# Fitting an antibody to a Bacteroides mobilization protein

A phenylalanine sits in a loop of this Bacteroides mobilization protein, with a helix-borne histidine nearby and a short strand alongside. Our binder, an antibody Fv, meets this patch with its heavy chain, while its light chain reaches farther along the loop. All structures and outcomes here are computed predictions, not measurements.

Target: MIVEGVTFNEERVRNMKKRDFINTHKNVFFLDRPPEEREKTLSSIYDDIASSGAARQKKDDCIL

Starting antibody: VH: QVQLVQSGAEVKKPGASVKVSCKASGFLIAFSLIHWVRQAPGQRLEWMGWILVQVETFIYDAKFQGRVTITRDTSASTAYMELSSLRSEDTAVYYCARLDLDIGELEVWGQGTLVTVSS VL: DIVMTQSPDSLAVSLGERATINCKSSQSIMYIDDGKYLLAWYQQKPGQPPKLLIYWASNRFSGVPDRFSGSGSGTDFTLTISSLQAEDVAVYYCKQGRLPPTFGGGTKVEIK

Computed backbone of the complex, before any changes:
Amino acid sequence: MIVEGVTFNEERVRNMKKRDFINTHKNVFFLDRPPEEREKTLSSIYDDIASSGAARQKKDDCIL
Amino acid sequence: QVQLVQSGAEVKKPGASVKVSCKASGFLIAFSLIHWVRQAPGQRLEWMGWILVQVETFIYDAKFQGRVTITRDTSASTAYMELSSLRSEDTAVYYCARLDLDIGELEVWGQGTLVTVSS
Amino acid sequence: DIVMTQSPDSLAVSLGERATINCKSSQSIMYIDDGKYLLAWYQQKPGQPPKLLIYWASNRFSGVPDRFSGSGSGTDFTLTISSLQAEDVAVYYCKQGRLPPTFGGGTKVEIK
Repeated sequence: MIVEGVTFNEERVRNMKKRDFINTHKNVFFLDRPPEEREKTLSSIYDDIASSGAARQKKDDCIL
Repeated sequence: QVQLVQSGAEVKKPGASVKVSCKASGFLIAFSLIHWVRQAPGQRLEWMGWILVQVETFIYDAKFQGRVTITRDTSASTAYMELSSLRSEDTAVYYCARLDLDIGELEVWGQGTLVTVSS
Repeated sequence: DIVMTQSPDSLAVSLGERATINCKSSQSIMYIDDGKYLLAWYQQKPGQPPKLLIYWASNRFSGVPDRFSGSGSGTDFTLTISSLQAEDVAVYYCKQGRLPPTFGGGTKVEIK
């Protein structure tokens, strides 16, 4: 997943707790905006990745 | 102590690729953000990209997009930078550097790796 | 990209005298929420990697001598060496920390 030039490894992100993902990234990415906006952006990225993983898992289960 | 140790100098022909290694000593690279920066002879420093090692989150400078690949092997405590389709203007010293996450600056630098691209 | 312009390109200063190096960014490099400038200064000697001197425009990094100081705001920044020592002969680079990070062209400091 690529957001504003930053590439996220979806498998690695899914294996993190959401709070850990945000805390790991909030002081190094998206520094052109306030902390609350950074956290919202990172939260949205995490949720999109987590949702994408759940959809893939559900699709695989349907094939079986 | 804390250091980054890079692989040795390389001589390449145009069109080849080079892969430079950057090994952490005295700390775990997994919790590091590693930059790659190069410097052509007599020129300014030029940022290439960075990787947040543990989670493999990365970004490349637009100038190197499509030619640079930054990777890592956490079990070997090593980061890598590979530059493909080499040209003579890619002749430079290539550095890896660890970002201090509290201050946002490059506190620990590798010794540099000279890559010479000549026909 | 934010262009970092250093002046002068080279500077010759007598031992014990003040050296002043200027850096100008093409746009603001302020970190929005706390007013910090993402501006750093690095020292580089021949055959060596850069060494961090100053971060956030004015903070000395650990182990950096008191004779090094940084100042500035907006787009104009200064590195000052209050009493030049022989070991301070090097090239000095400013760097801005917004994405993509960019460096100045360097200022070579020599002993007059």

H: and L: mark the antibody's heavy and light chains, each numbered sequentially, and unprefixed residues belong to the target. Every round mutates the parent sequence, the best design so far, and is judged against it.

## CDR-H2 and CDR-L1

Q: Round 1 pairs H:T57P with H:I59V. H:T57 packs against F8, H25 and F29 and hydrogen-bonds to H25, while H:I59 rests on G5 and V6. What is the predicted impact on binding strength?

A: Predicted strength drops sharply, and the complex cannot be placed reliably. Proline lacks threonine's hydroxyl and constrains the backbone, but the shorter valine could share the blame.

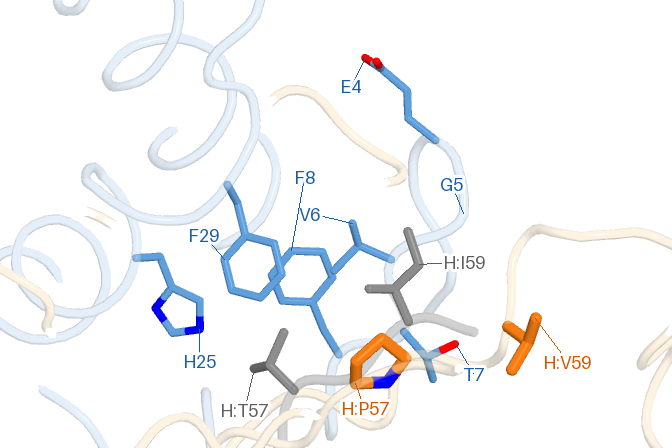
H:T57P and H:I59V overlaid on the parent's pose near V6, F8, H25 and F29, with old side chains gray, new ones orange and target residues blue. Here and below, any dashes link polar atoms that lie close in one sampled model; the description keeps to bonds found in a majority of the models.

Q: L:D33 touches P35 and forms a salt bridge with R38. In round 2, does L:D33E leave modelled binding better or worse?

A: Neither; it looks about equal. Glutamate keeps both interactions, so there seems to be room for its extra length. The parent sequence stays.

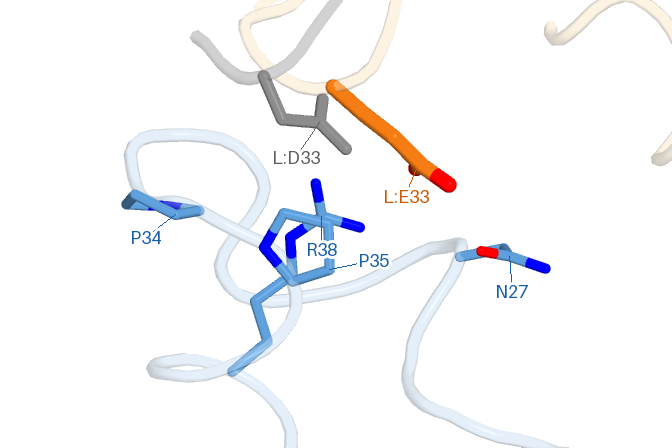
L:D33E beside P35 and R38.

Q: H:E56 hydrogen-bonds to N9. What is round 3's H:E56H likely to do to binding?

A: Likely diminish it greatly, and no dependable pose emerges. A largely neutral ring may be a poor substitute for a flexible acid beside N9 and the positive R12.

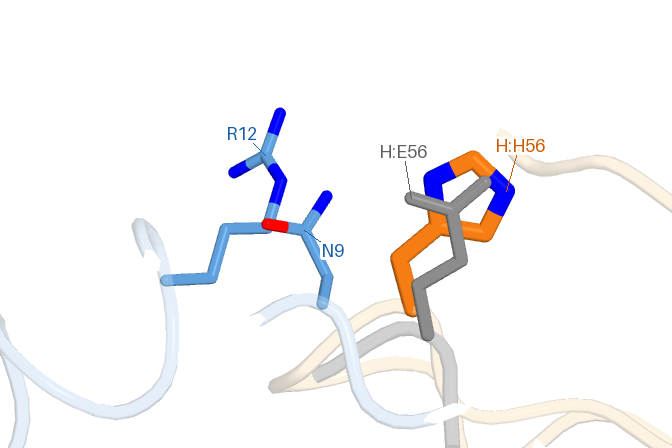
H:E56H near N9 and R12.

Q: Round 4 tries L:D33A, at the aspartate that meets P35 and R38. Is the predicted effect on affinity positive, negative or null?

A: Positive, and the mutation joins the parent sequence. Alanine still touches P35, but the salt bridge goes, as does L:I32's contact with D32. That bridge is apparently dispensable, though the contacts don't explain the gain.

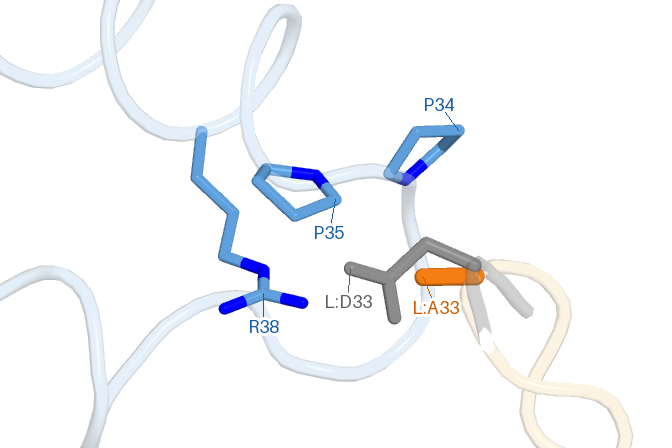
L:D33A with P34, P35 and R38.

Q: Round 5 combines H:T57I and L:Y31H. The threonine sits among F8, H25 and F29, and the tyrosine lies against L31 and R38, hydrogen-bonding to the latter. Does the pair strengthen the modelled hold?

A: No, it gets much weaker, with no trustworthy pose. Isoleucine is branched like threonine but is bulkier and cannot hydrogen-bond to H25. The tyrosine swap may also contribute.

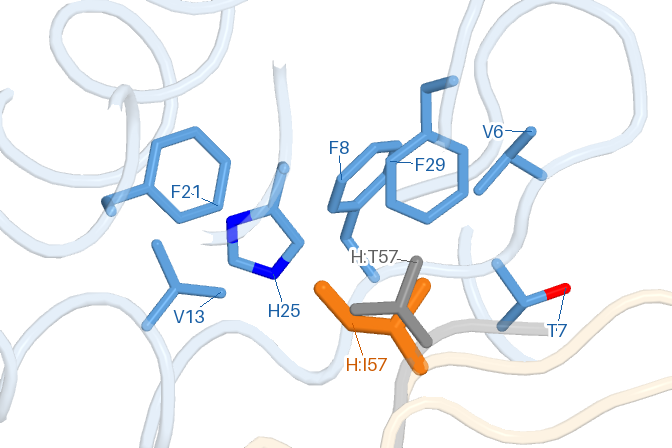
H:T57I among F8, H25 and F29.

## CDR-L3 and the strand-facing loop

Q: L:R98 only grazes D32. What verdict would you give round 6's L:R98L?

A: Favourable; predicted binding goes up, and the mutation is carried forward. Leucine makes no consistent target contact here, so the cause is unclear. Shedding a long, charged side chain with little to do may help.

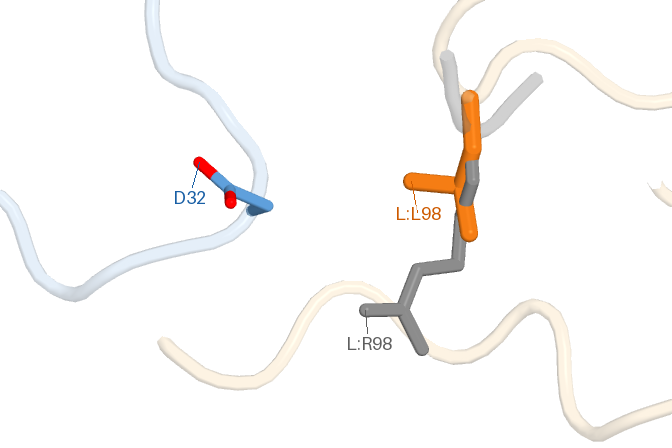
L:R98L near D32.

Q: In the current parent sequence, H:E56 both hydrogen-bonds to N9 and forms a salt bridge with R12. How does round 7's H:E56T affect computed binding strength?

A: It decreases steeply. Threonine hydrogen-bonds to R12 but loses N9 and the charge pairing. Taken with the histidine result, this suggests the position needs glutamate's reach and negative charge.

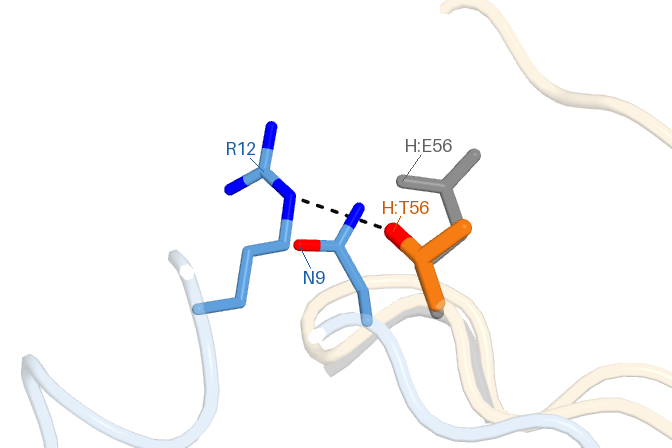
H:E56T with N9 and R12.

Q: Round 8 makes H:L52K and L:Y31F. The leucine nestles against T24, H25 and F29, while the tyrosine contacts L31 and hydrogen-bonds to R38. Is predicted binding better or worse?

A: Far worse, with no convincing pose. Lysine brings charge to a ring-lined patch, and phenylalanine removes a hydroxyl. Either could be costly.

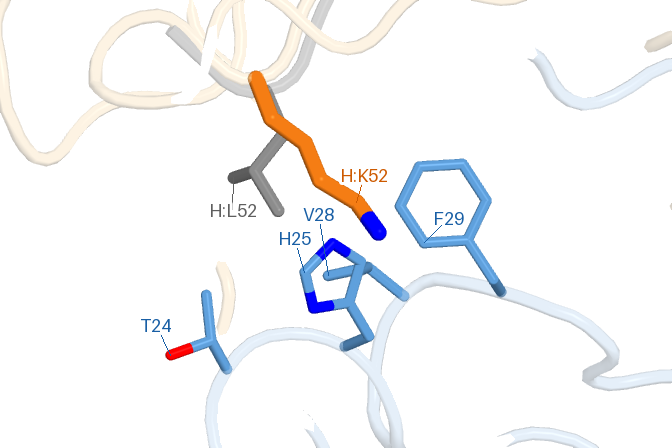
H:L52K overlaid on the parent's pose beside T24, H25 and F29.

Q: H:F58 lies against T7, and their backbones hydrogen-bond. What should round 9's H:F58M do to binding?

A: Likely reduce it a great deal. Methionine keeps both interactions, so the contacts offer no explanation. Perhaps the rigid ring supports the loop's shape in a way a flexible chain cannot.

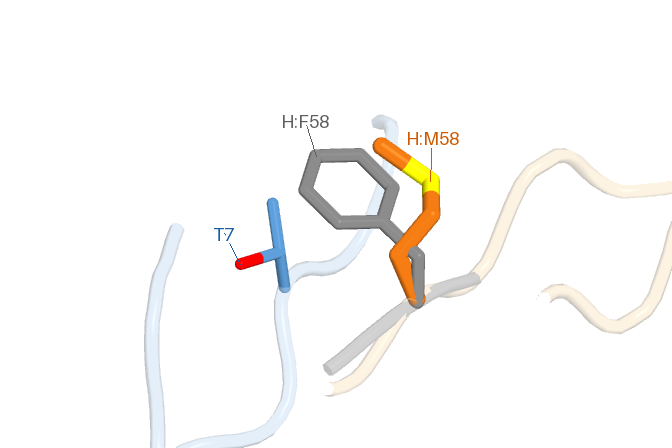
H:F58M next to T7.

## Around V28, F29 and P35

Q: H:L33, in CDR-H1, leans on V28. Is the computed effect of round 10's H:L33G positive, negative or null?

A: Positive, so glycine enters the parent sequence. It has no lasting contact with the target. Removing the side chain may relieve crowding or let neighbouring loops settle.

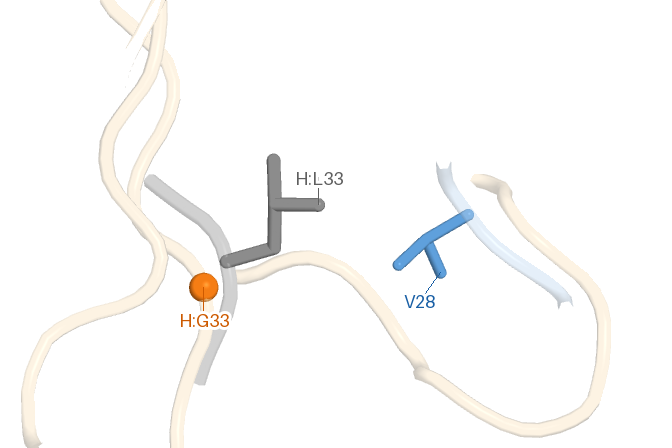
H:L33G near V28.

Q: L:A33 touches P35. Does round 11's L:A33E strengthen predicted binding?

A: No, it stays roughly where it was, and alanine remains. Glutamate touches P35 without bridging to R38 this time. Again, an acid here seems to offer no advantage.

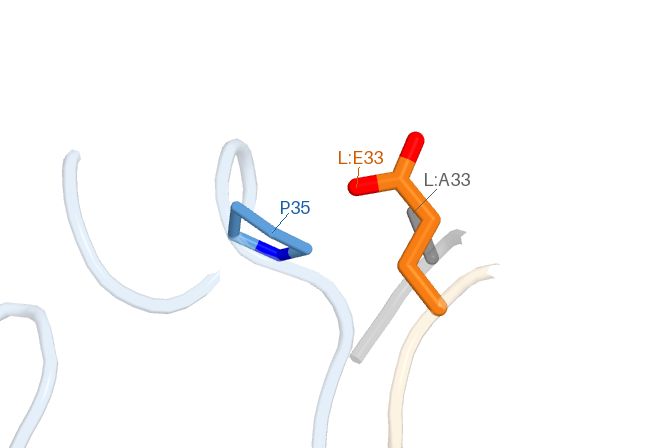
L:A33E beside P35.

Q: H:L52 now sits against H25 and F29. What is the verdict on round 12's H:L52Q?

A: Strongly unfavourable in the prediction. Glutamine leaves both rings and touches T24, while H:I59 picks up F29. A polar amide probably suits those ring faces less well than leucine does.

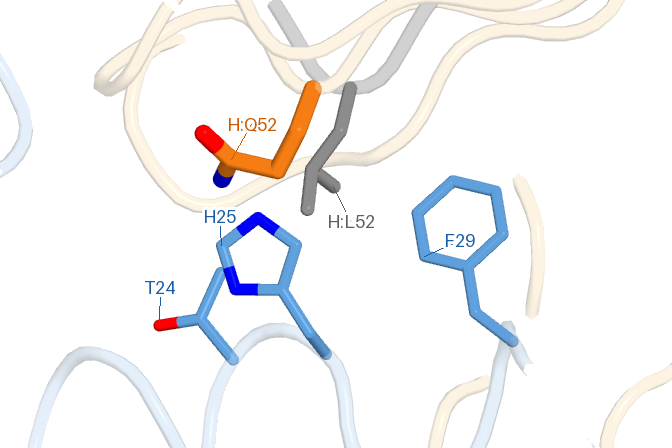
H:L52Q with T24, H25 and F29.

Q: Round 13 tries H:L52A on the same leucine, against H25 and F29. What happens to modelled binding strength?

A: It falls heavily, and the pose becomes uncertain. Alanine is nonpolar but probably too short to fill the space. With glutamine's result, this points to a need for hydrophobic bulk.

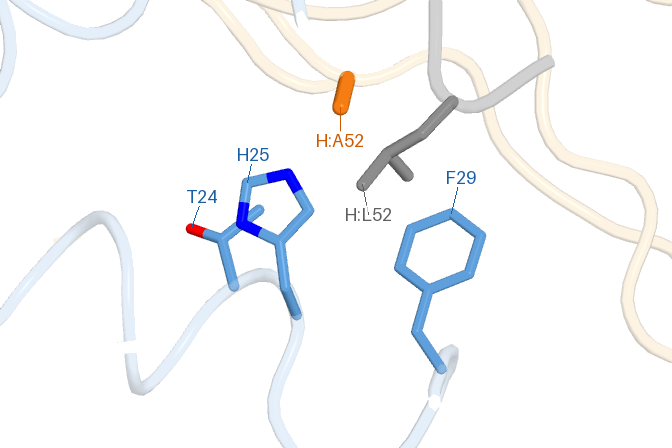
H:L52A facing T24, H25 and F29.

Q: Round 14 makes H:L99M and H:G104N in CDR-H3. The leucine touches V28, and the glycine has no regular target contact. Better or worse for predicted binding?

A: Better, and both pass into the parent sequence. Methionine keeps V28, asparagine hydrogen-bonds to the backbone of N27, and H:V55 gains contact with T24. The new hydrogen bond is a plausible contributor, but neither mutation is tested alone.

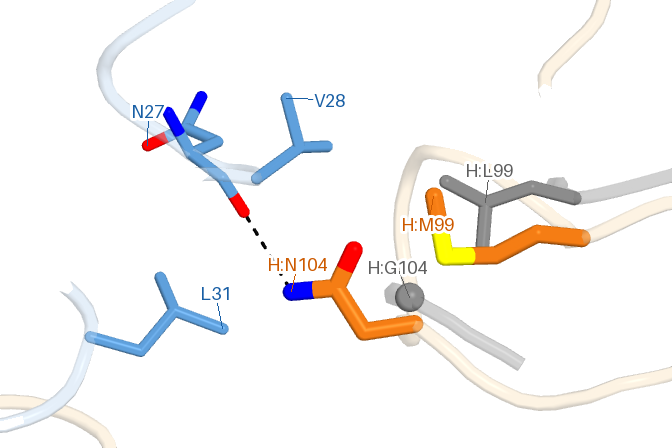
H:G104N and H:L99M near N27, V28 and L31.

## The aromatic cluster and the L31 loop

Q: H:T57 still fits among F8, H25 and F29, hydrogen-bonded to H25. What is round 15's H:T57K likely to do?

A: Likely weaken binding severely, and no reliable pose is found. A long, charged side chain is probably hard to accommodate among these rings.

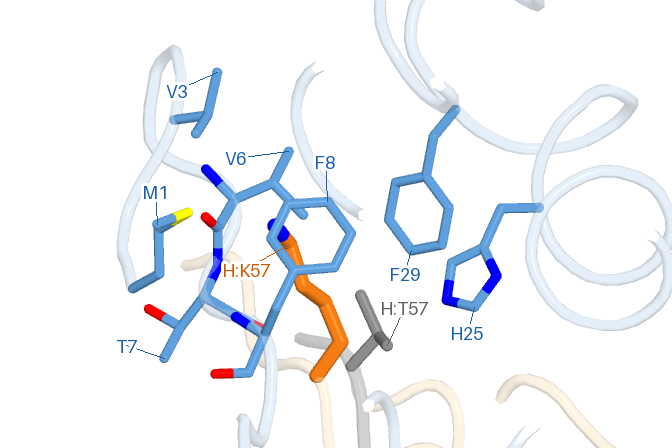
H:T57K overlaid on the parent's pose among F8, H25 and F29.

Q: Round 16 makes L:L98I and L:L99I. L:L98 has by now settled against L31, and L:L99 just brushes E4. Is the effect on predicted affinity positive, negative or null?

A: Essentially null, so the leucines stay. L:I98 touches D32 instead, and L:I99 makes no stable contact. This edge seems tolerant of small changes in hydrophobic shape.

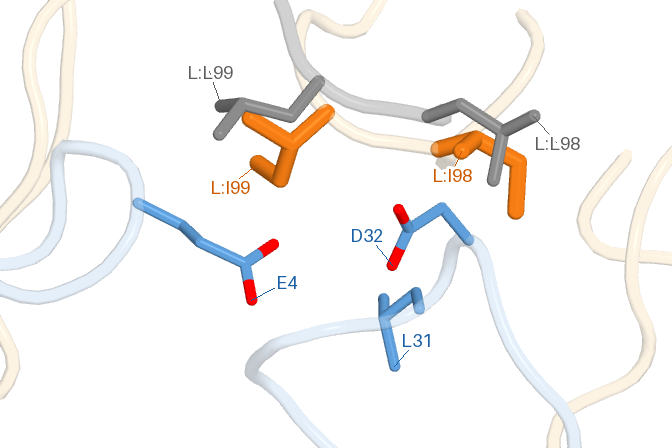
L:L98I and L:L99I near E4, L31 and D32.

Q: Round 17 puts H:T57D in place of the threonine that packs on F8, H25 and F29 and bonds to H25. Does it strengthen the computed grip?

A: No, it gets far weaker. Aspartate keeps F8, F29 and the H25 hydrogen bond, and adds a bond to N9's backbone. H:I59 gains F29 and L:Y31 gains R38, but the packing of this position on H25, and of H:V55 on T24, is lost. Burying a charge among the rings may cost more than the added bonds repay.

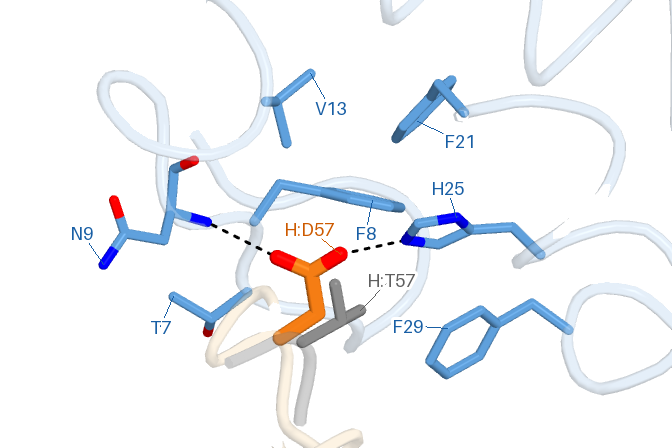
H:T57D with F8, N9, H25 and F29.

Q: Round 18 combines H:G33L and L:I32V. The glycine has no steady partner on the target, and the isoleucine skims R38. What verdict does the pair get?

A: Unfavourable; modelled binding goes down. Leucine regains V28 and valine touches P34, but H:M99 loses V28 and H:V55 loses T24. Crowding by the leucine would fit round 10, though valine's share cannot be separated.

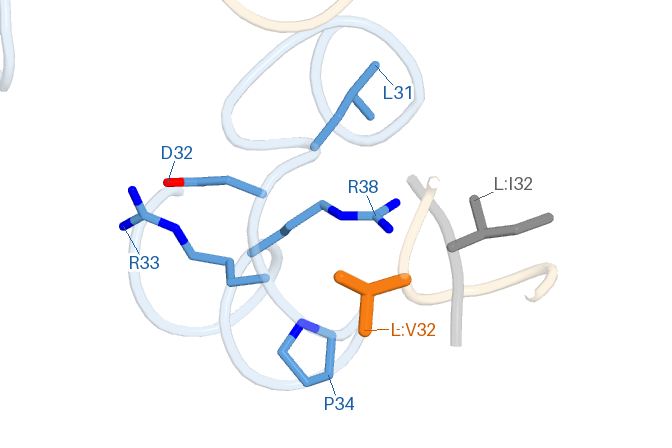
L:I32V near D32, P34 and R38.

## What the target wants

The best design comes from round 14 and carries H:L33G, H:L99M, H:G104N, L:D33A and L:R98L. Its interface is confidently modelled, and it is predicted to bind far better than the start.

Final antibody: VH: QVQLVQSGAEVKKPGASVKVSCKASGFLIAFSGIHWVRQAPGQRLEWMGWILVQVETFIYDAKFQGRVTITRDTSASTAYMELSSLRSEDTAVYYCARMDLDINELEVWGQGTLVTVSS VL: DIVMTQSPDSLAVSLGERATINCKSSQSIMYIADGKYLLAWYQQKPGQPPKLLIYWASNRFSGVPDRFSGSGSGTDFTLTISSLQAEDVAVYYCKQGLLPPTFGGGTKVEIK

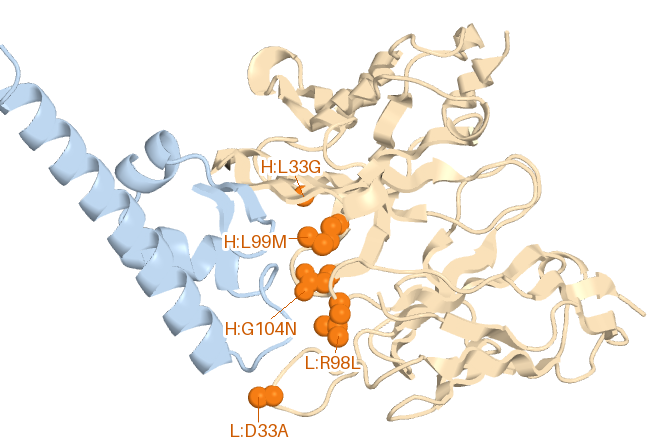
The final complex, with the target pale blue, the binder pale orange and side chains that differ from the start as orange spheres.

The predictions favour an intact CDR-H2 as the core of the interface. They prefer leucine's hydrophobic bulk at H:52 against H25 and F29, and a long acid at H:56 for N9 and R12. H:57 suits a small, uncharged threonine that packs among the rings and bonds to H25, and H:58 suits phenylalanine beside T7. H:W50, H:V55, H:I59 and L:Y31 add packing, though none is tested alone.

Around that core, the models favour glycine at H:33, and methionine at H:99 together with asparagine at H:104, facing V28 and N27. On the light chain they prefer leucine to arginine at L:98, and L:33 needs no salt bridge to R38.

The changes they disfavour are a charge at H:57, a polar or tiny residue at H:52, loss of the acid at H:56 and loss of the ring at H:58.